Biochemist: The target is the regulatory protein RecX from Cellvibrionaceae: MSIRNKALDLLARREHSRAELRNKLLHGFRNEEQSIDSILDKLENENLLSDQRFTEMYIRGRVAKSIGPIRIISELRQKGVDASLAELVLADLGMEWCAALKALSLQKYGETAAQDDKERAKRIRFFQYKGYPPELIREVVTW

The starting minibinder is: MLLFLSFQKKIRDYVAKQRKASGSDKLSDEDLDLIRFLVERFNKNSDVIVELSEDGEVYLVSVKQ

Structural biologist: All structures and binding outcomes here are computed, not measured.

Biochemist: I'm tempted to drop the binder edit K10D from the panel. Would that mean missing a better binder?

Structural biologist: No, drop it; predicted binding declines sharply. K10, on the binder's first helix, forms a salt bridge with the target's E15, hydrogen-bonds to its L11 backbone and rests against its L48 and R53. The mutant has no reliable docked structure, but an acid near E15 plausibly turns attraction into repulsion.

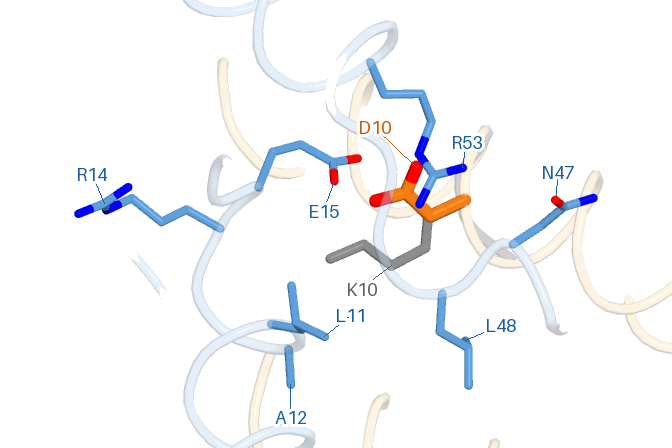
K10D overlaid on the baseline's pose near target L11, E15 and R53, with the old side chain gray, the new one orange and target residues blue. Each close-up shows one of several predicted models, with close polar atoms joined by dashes; some don't hold up in repeat predictions, and the text doesn't count them.

Biochemist: Suppose someone swaps in L3V/F37S/L38V. Is that an upgrade?

Structural biologist: No, a large predicted downgrade, with no convincing placement on the target. The binder's L3 only grazes RecX, but on the second helix F37 lies against target L8, and L38 against L8 and A12. Shrinking both probably weakens that hydrophobic patch, though the edits can't be separated here.

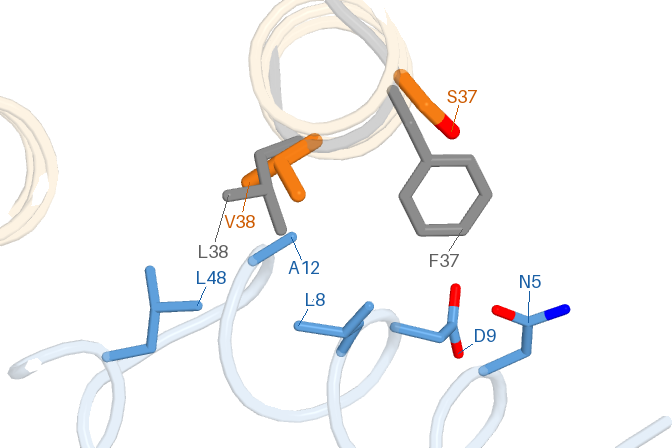
L38V and F37S overlaid on the baseline's pose near target L8 and A12.

Biochemist: Is K10R/L34T/S53D bad news for binding?

Structural biologist: No, it's good news in the predictions, and this mutant becomes the baseline. R10 keeps lysine's links to target E15 and L11. T34 only brushes target L8, where leucine was packed, and position 53, on a binder strand, makes no lasting contact either way. The binder's F37 gains contact with target N5, and its R41 packs against target D9, while its L2 loses its packing and its S6 a hydrogen bond to E15. No single edit can take the credit.

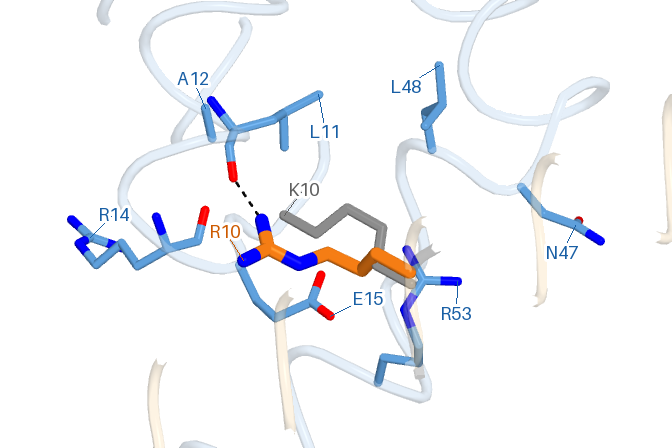
K10R beside target L11, E15 and R53.

Biochemist: I'm worried L38V alone might wreck binding. Should I be?

Structural biologist: Yes, binding is predicted to worsen, though not drastically. Leucine touches the target's L8, A12 and L48, whereas valine no longer reaches L48. It probably fills this hydrophobic spot less well, and it also suits helices less. L38 stays.

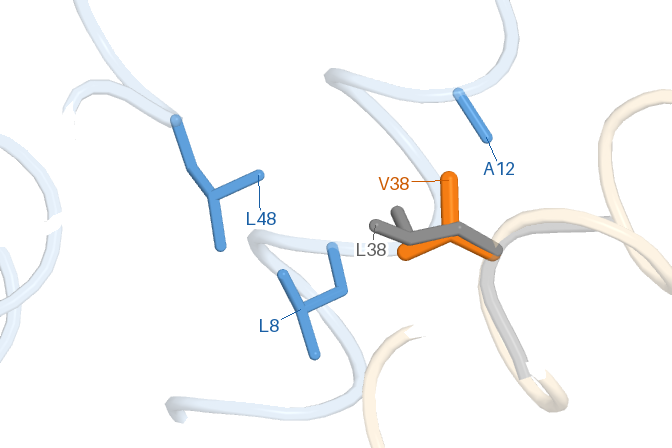
L38V beside target L8, A12 and L48.

Biochemist: Hypothetically, would K17Q/F37H/N45H make binding worse or better?

Structural biologist: Far worse, as modelled. Q17 keeps lysine's contact with target E46 but loses target N45. H37 still meets target N5 and L8 and hydrogen-bonds to D9, while the binder's H45 rests on target R13 as its asparagine did. Putting a more polar ring against L8 may be costly, as may removing a positive charge near E46.

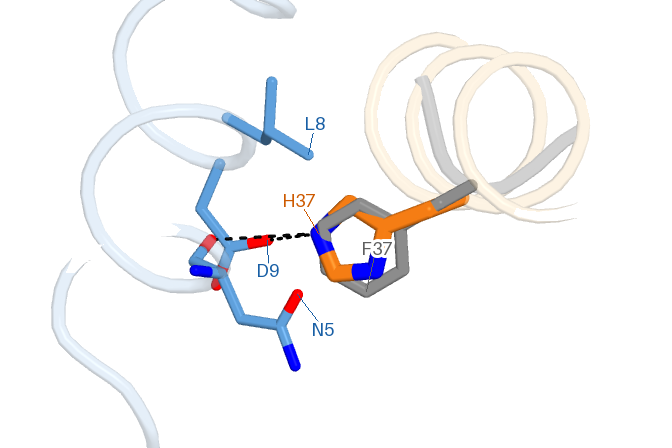
F37H beside target N5, L8 and D9.

Biochemist: Would I miss a better binder by dropping N45H on its own?

Structural biologist: Yes, keep it; it's predicted to bind better and becomes the baseline. Asparagine, on the second helix, merely leans on target R13. Histidine, able to donate and accept hydrogen bonds, now bonds with and lies against both target D9 and R13. The binder's R41 also loses an unfavorable closeness to R13. So the previous mutant's decline probably involves K17Q, F37H or both.

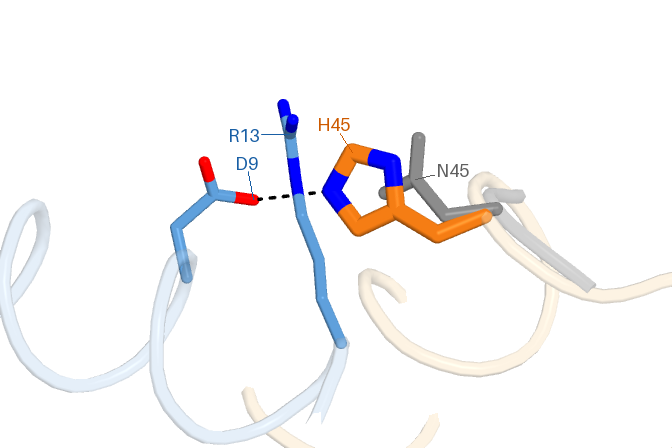
N45H beside target D9 and R13.

Biochemist: Suppose we swap in D13P/Y14V/F42L. An upgrade?

Structural biologist: No, a steep predicted downgrade, and the docking becomes uncertain. In the baseline, Y14 lies against target E46 and L48, while D13 and F42 touch RecX only lightly. Proline could distort the first helix, and valine would cover less surface than tyrosine, but either explanation is an inference.

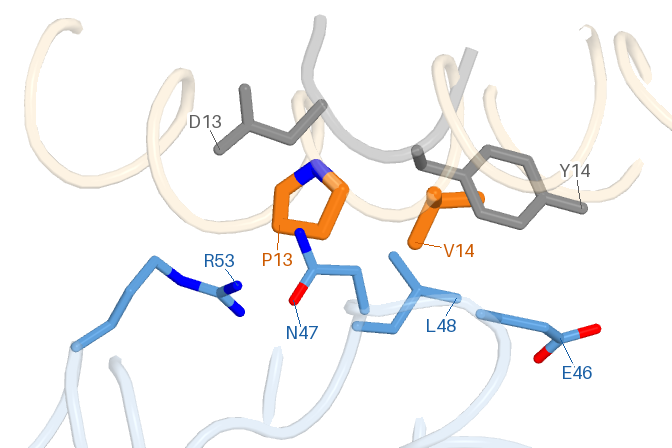
Y14V and D13P overlaid on the baseline's pose near target E46, N47, L48 and R53.

Biochemist: What about R10D/K17Q/Q18Y? Is that bad news?

Structural biologist: Yes, very bad news in the model, which finds no dependable complex. The edits remove R10's salt bridge partner charge near target E15 and replace K17, which rests on target E46; Q18 hardly reaches E46. Aspartate at 10 is already unfavorable alone, so it is a likely contributor.

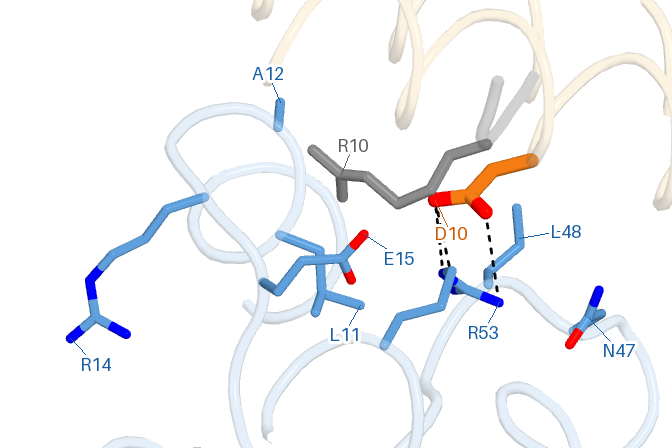
R10D overlaid on the baseline's pose near target L11, E15 and R53.

Biochemist: Should I worry that F7W might wreck binding?

Structural biologist: Yes, to a degree: predicted binding worsens. Both rings at this first-helix position just skim target A12, so the contacts don't explain it. Tryptophan might fit less comfortably within the binder itself.

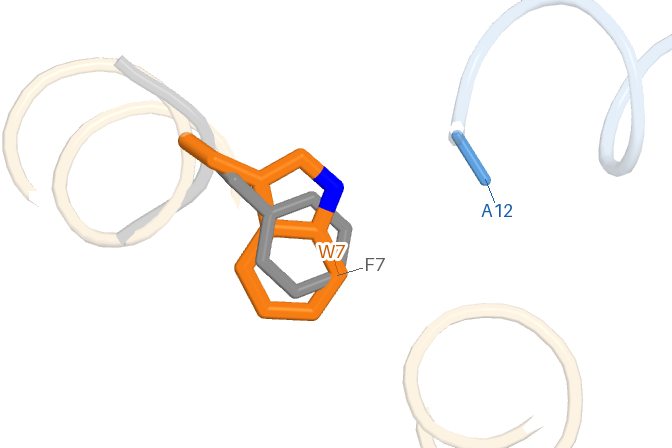
F7W beside target A12.

Biochemist: Would R41N make this binder worse or better?

Structural biologist: Much worse, by prediction. R41, on the second helix, forms a salt bridge with target D9. Asparagine still touches D9 but is short and neutral, so the bridge disappears. As a lone edit, it suggests that this charge pair matters greatly.

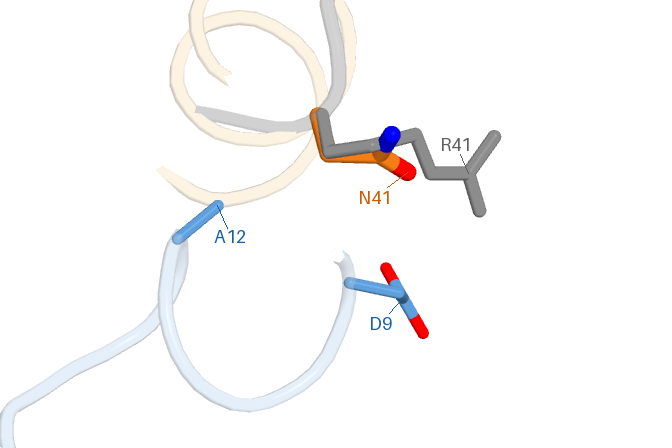
R41N beside target D9 and A12.

Biochemist: I'm inclined to leave out E30Q/F37L/R41Q. Would I be missing a better binder?

Structural biologist: No, leave it out; computed binding falls a long way. Q30 loses glutamate's salt bridge with target K42, while L37 keeps phenylalanine's contacts with target N5 and L8. Q41 touches target D9 and A12 without a salt bridge, and the binder's H45 loses its hydrogen bond to D9. That fits D9 needing a positive partner, though the other edits may contribute.

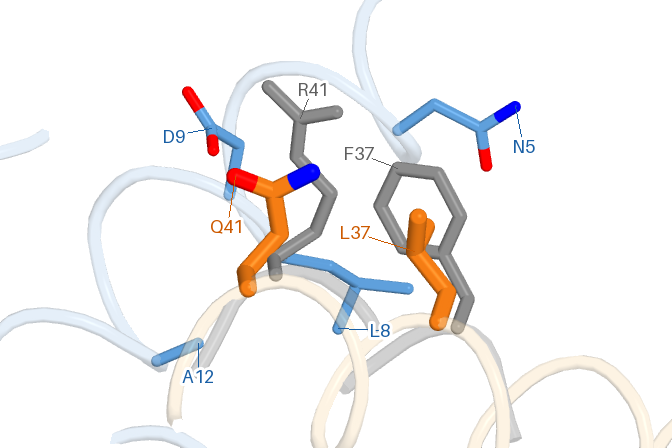
F37L and R41Q beside target N5, L8, D9 and A12.

Biochemist: Suppose F42Y goes in. Is that an upgrade?

Structural biologist: No, more of a wash in the predictions. Either ring on the second helix makes only glancing contact with target A12, and the added hydroxyl finds no target partner. The baseline keeps F42.

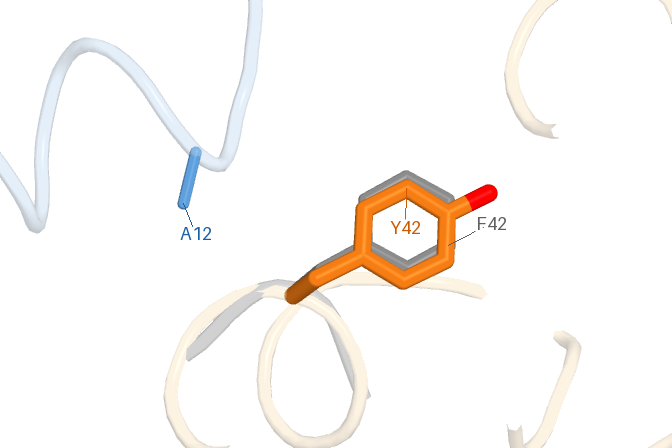
F42Y beside target A12.

Biochemist: Does S6M/L38K/H45Y spell bad news for binding?

Structural biologist: Yes, predicted binding is far weaker, with no trustworthy docking. S6 has only slight contact with target E15 and M57. But lysine at 38 would put a charge among target L8, A12 and L48, and tyrosine at 45 may not reproduce histidine's bonds to target D9 and R13. I can't divide the blame.

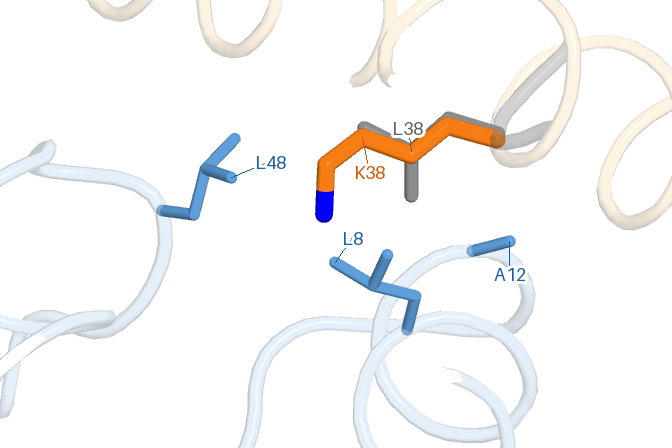
L38K overlaid on the baseline's pose near target L8, A12 and L48.

Biochemist: I'm worried about R10E/Y14F/L38M. Should I be?

Structural biologist: Yes, binding is expected to worsen greatly, and again the placement is unreliable. Y14F removes a hydroxyl from the ring against target E46 and L48, and L38M puts a more flexible chain by target L8 and A12. R10E brings an acid near target E15, echoing the aspartate mutants, although it isn't isolated here.

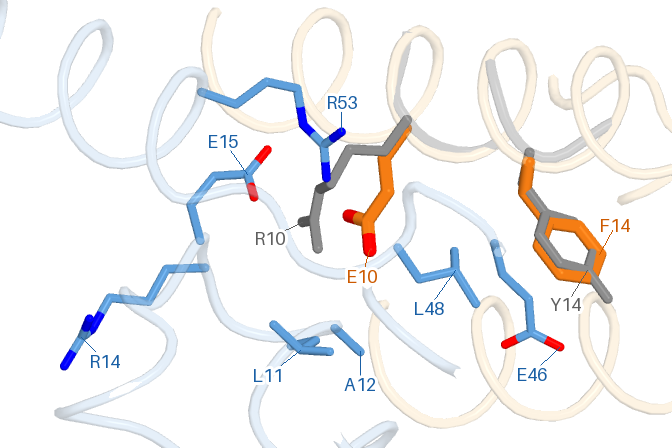
R10E and Y14F overlaid on the baseline's pose near target E15, E46, L48 and R53.

Biochemist: Hypothetically, would R10G make binding worse or better?

Structural biologist: Better, the model says, and it becomes the baseline. Glycine gives up the links to target E15 and L11, and only grazes target N47 and R53. Meanwhile the binder's S6 hydrogen-bonds to E15, its F7 settles on target A12 and its K9 on R53. Binder E30, T34 and L38 lose their interactions with target K42, R4 and L48, respectively. Perhaps removing the long side chain lets the first helix seat differently. Position 10 evidently needs no positive charge, so the acids' trouble is more likely repulsion than a missing salt bridge.

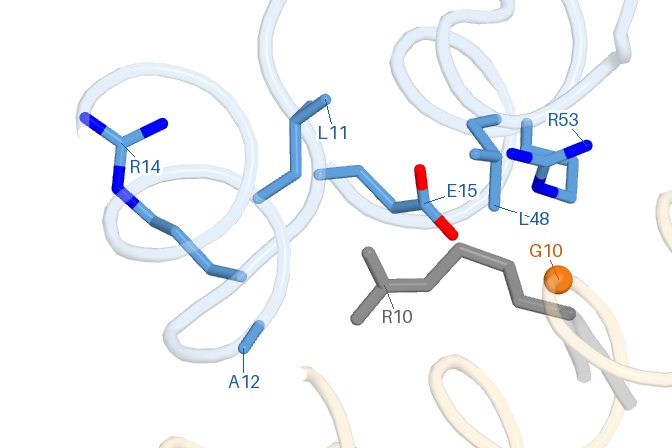
R10G beside target L11, E15 and R53.

Biochemist: If I drop L3E/K17S/F37S, do I miss a better binder?

Structural biologist: No, drop it; predicted binding declines sharply. E3 loses leucine's contact with target R14, and S37 loses phenylalanine's with target N5 and L8. S17 still touches target E46 and hydrogen-bonds to the target's N45 backbone, but no longer reaches N47. The binder's L38 regains target L48 and its R41 bonds to N5, while its H45 loses the bond to D9. The new contacts apparently can't offset the losses, which no one edit can be blamed for.

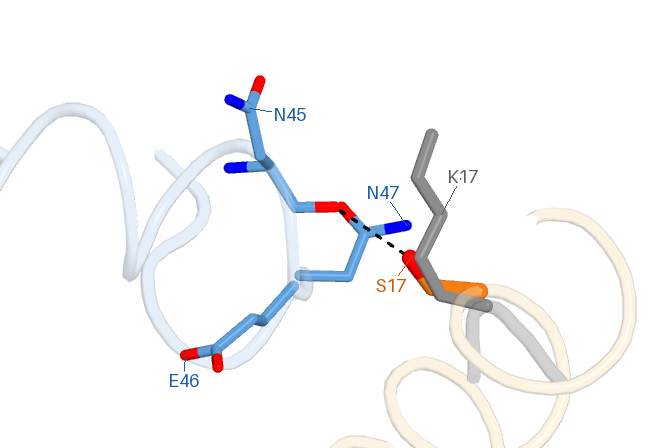
K17S beside target N45, E46 and N47.

Biochemist: Which design comes out best overall?

Structural biologist: The one carrying K10G/L34T/N45H/S53D, predicted to bind far better than the start, with a confidently modelled interface: MLLFLSFQKGIRDYVAKQRKASGSDKLSDEDLDTIRFLVERFNKHSDVIVELDEDGEVYLVSVKQ

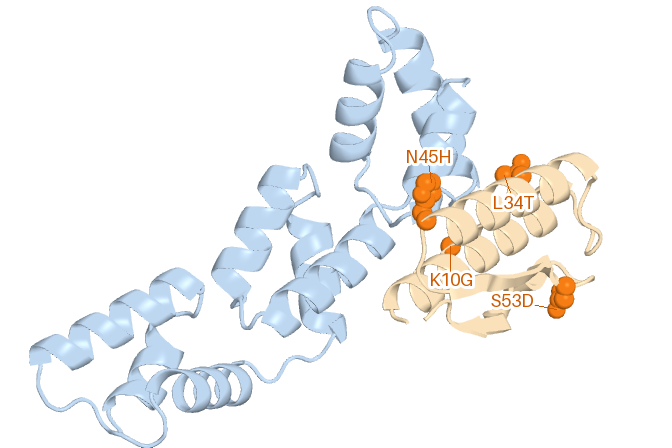
The whole final complex, with the target pale blue, the binder pale orange and side chains that differ from the start as orange spheres.

Biochemist: So what does this target want from a binder?

Structural biologist: The predictions favor two helices that combine hydrophobic packing with well-placed polar partners. On the second helix, lone edits support arginine at 41 for target D9, histidine at 45 for D9 and R13, and leucine at 38 for L8 and A12. Phenylalanine at 37 covers target N5 and L8, though it only ever changes alongside other residues. Position 42 accepts phenylalanine or tyrosine.

On the first helix, they favor glycine at 10, with S6 bonding to target E15 and F7 against A12. The binder's L3 meets target R14, its K9 and D13 engage R53, and its Y14 and K17 cover the stretch from target N45 to L48, although none of those is tested alone.

They disfavor an acid at 10, a neutral replacement at 41, valine at 38 and tryptophan at 7. With less certainty, they also argue against proline in the first helix and polar or charged side chains facing target L8.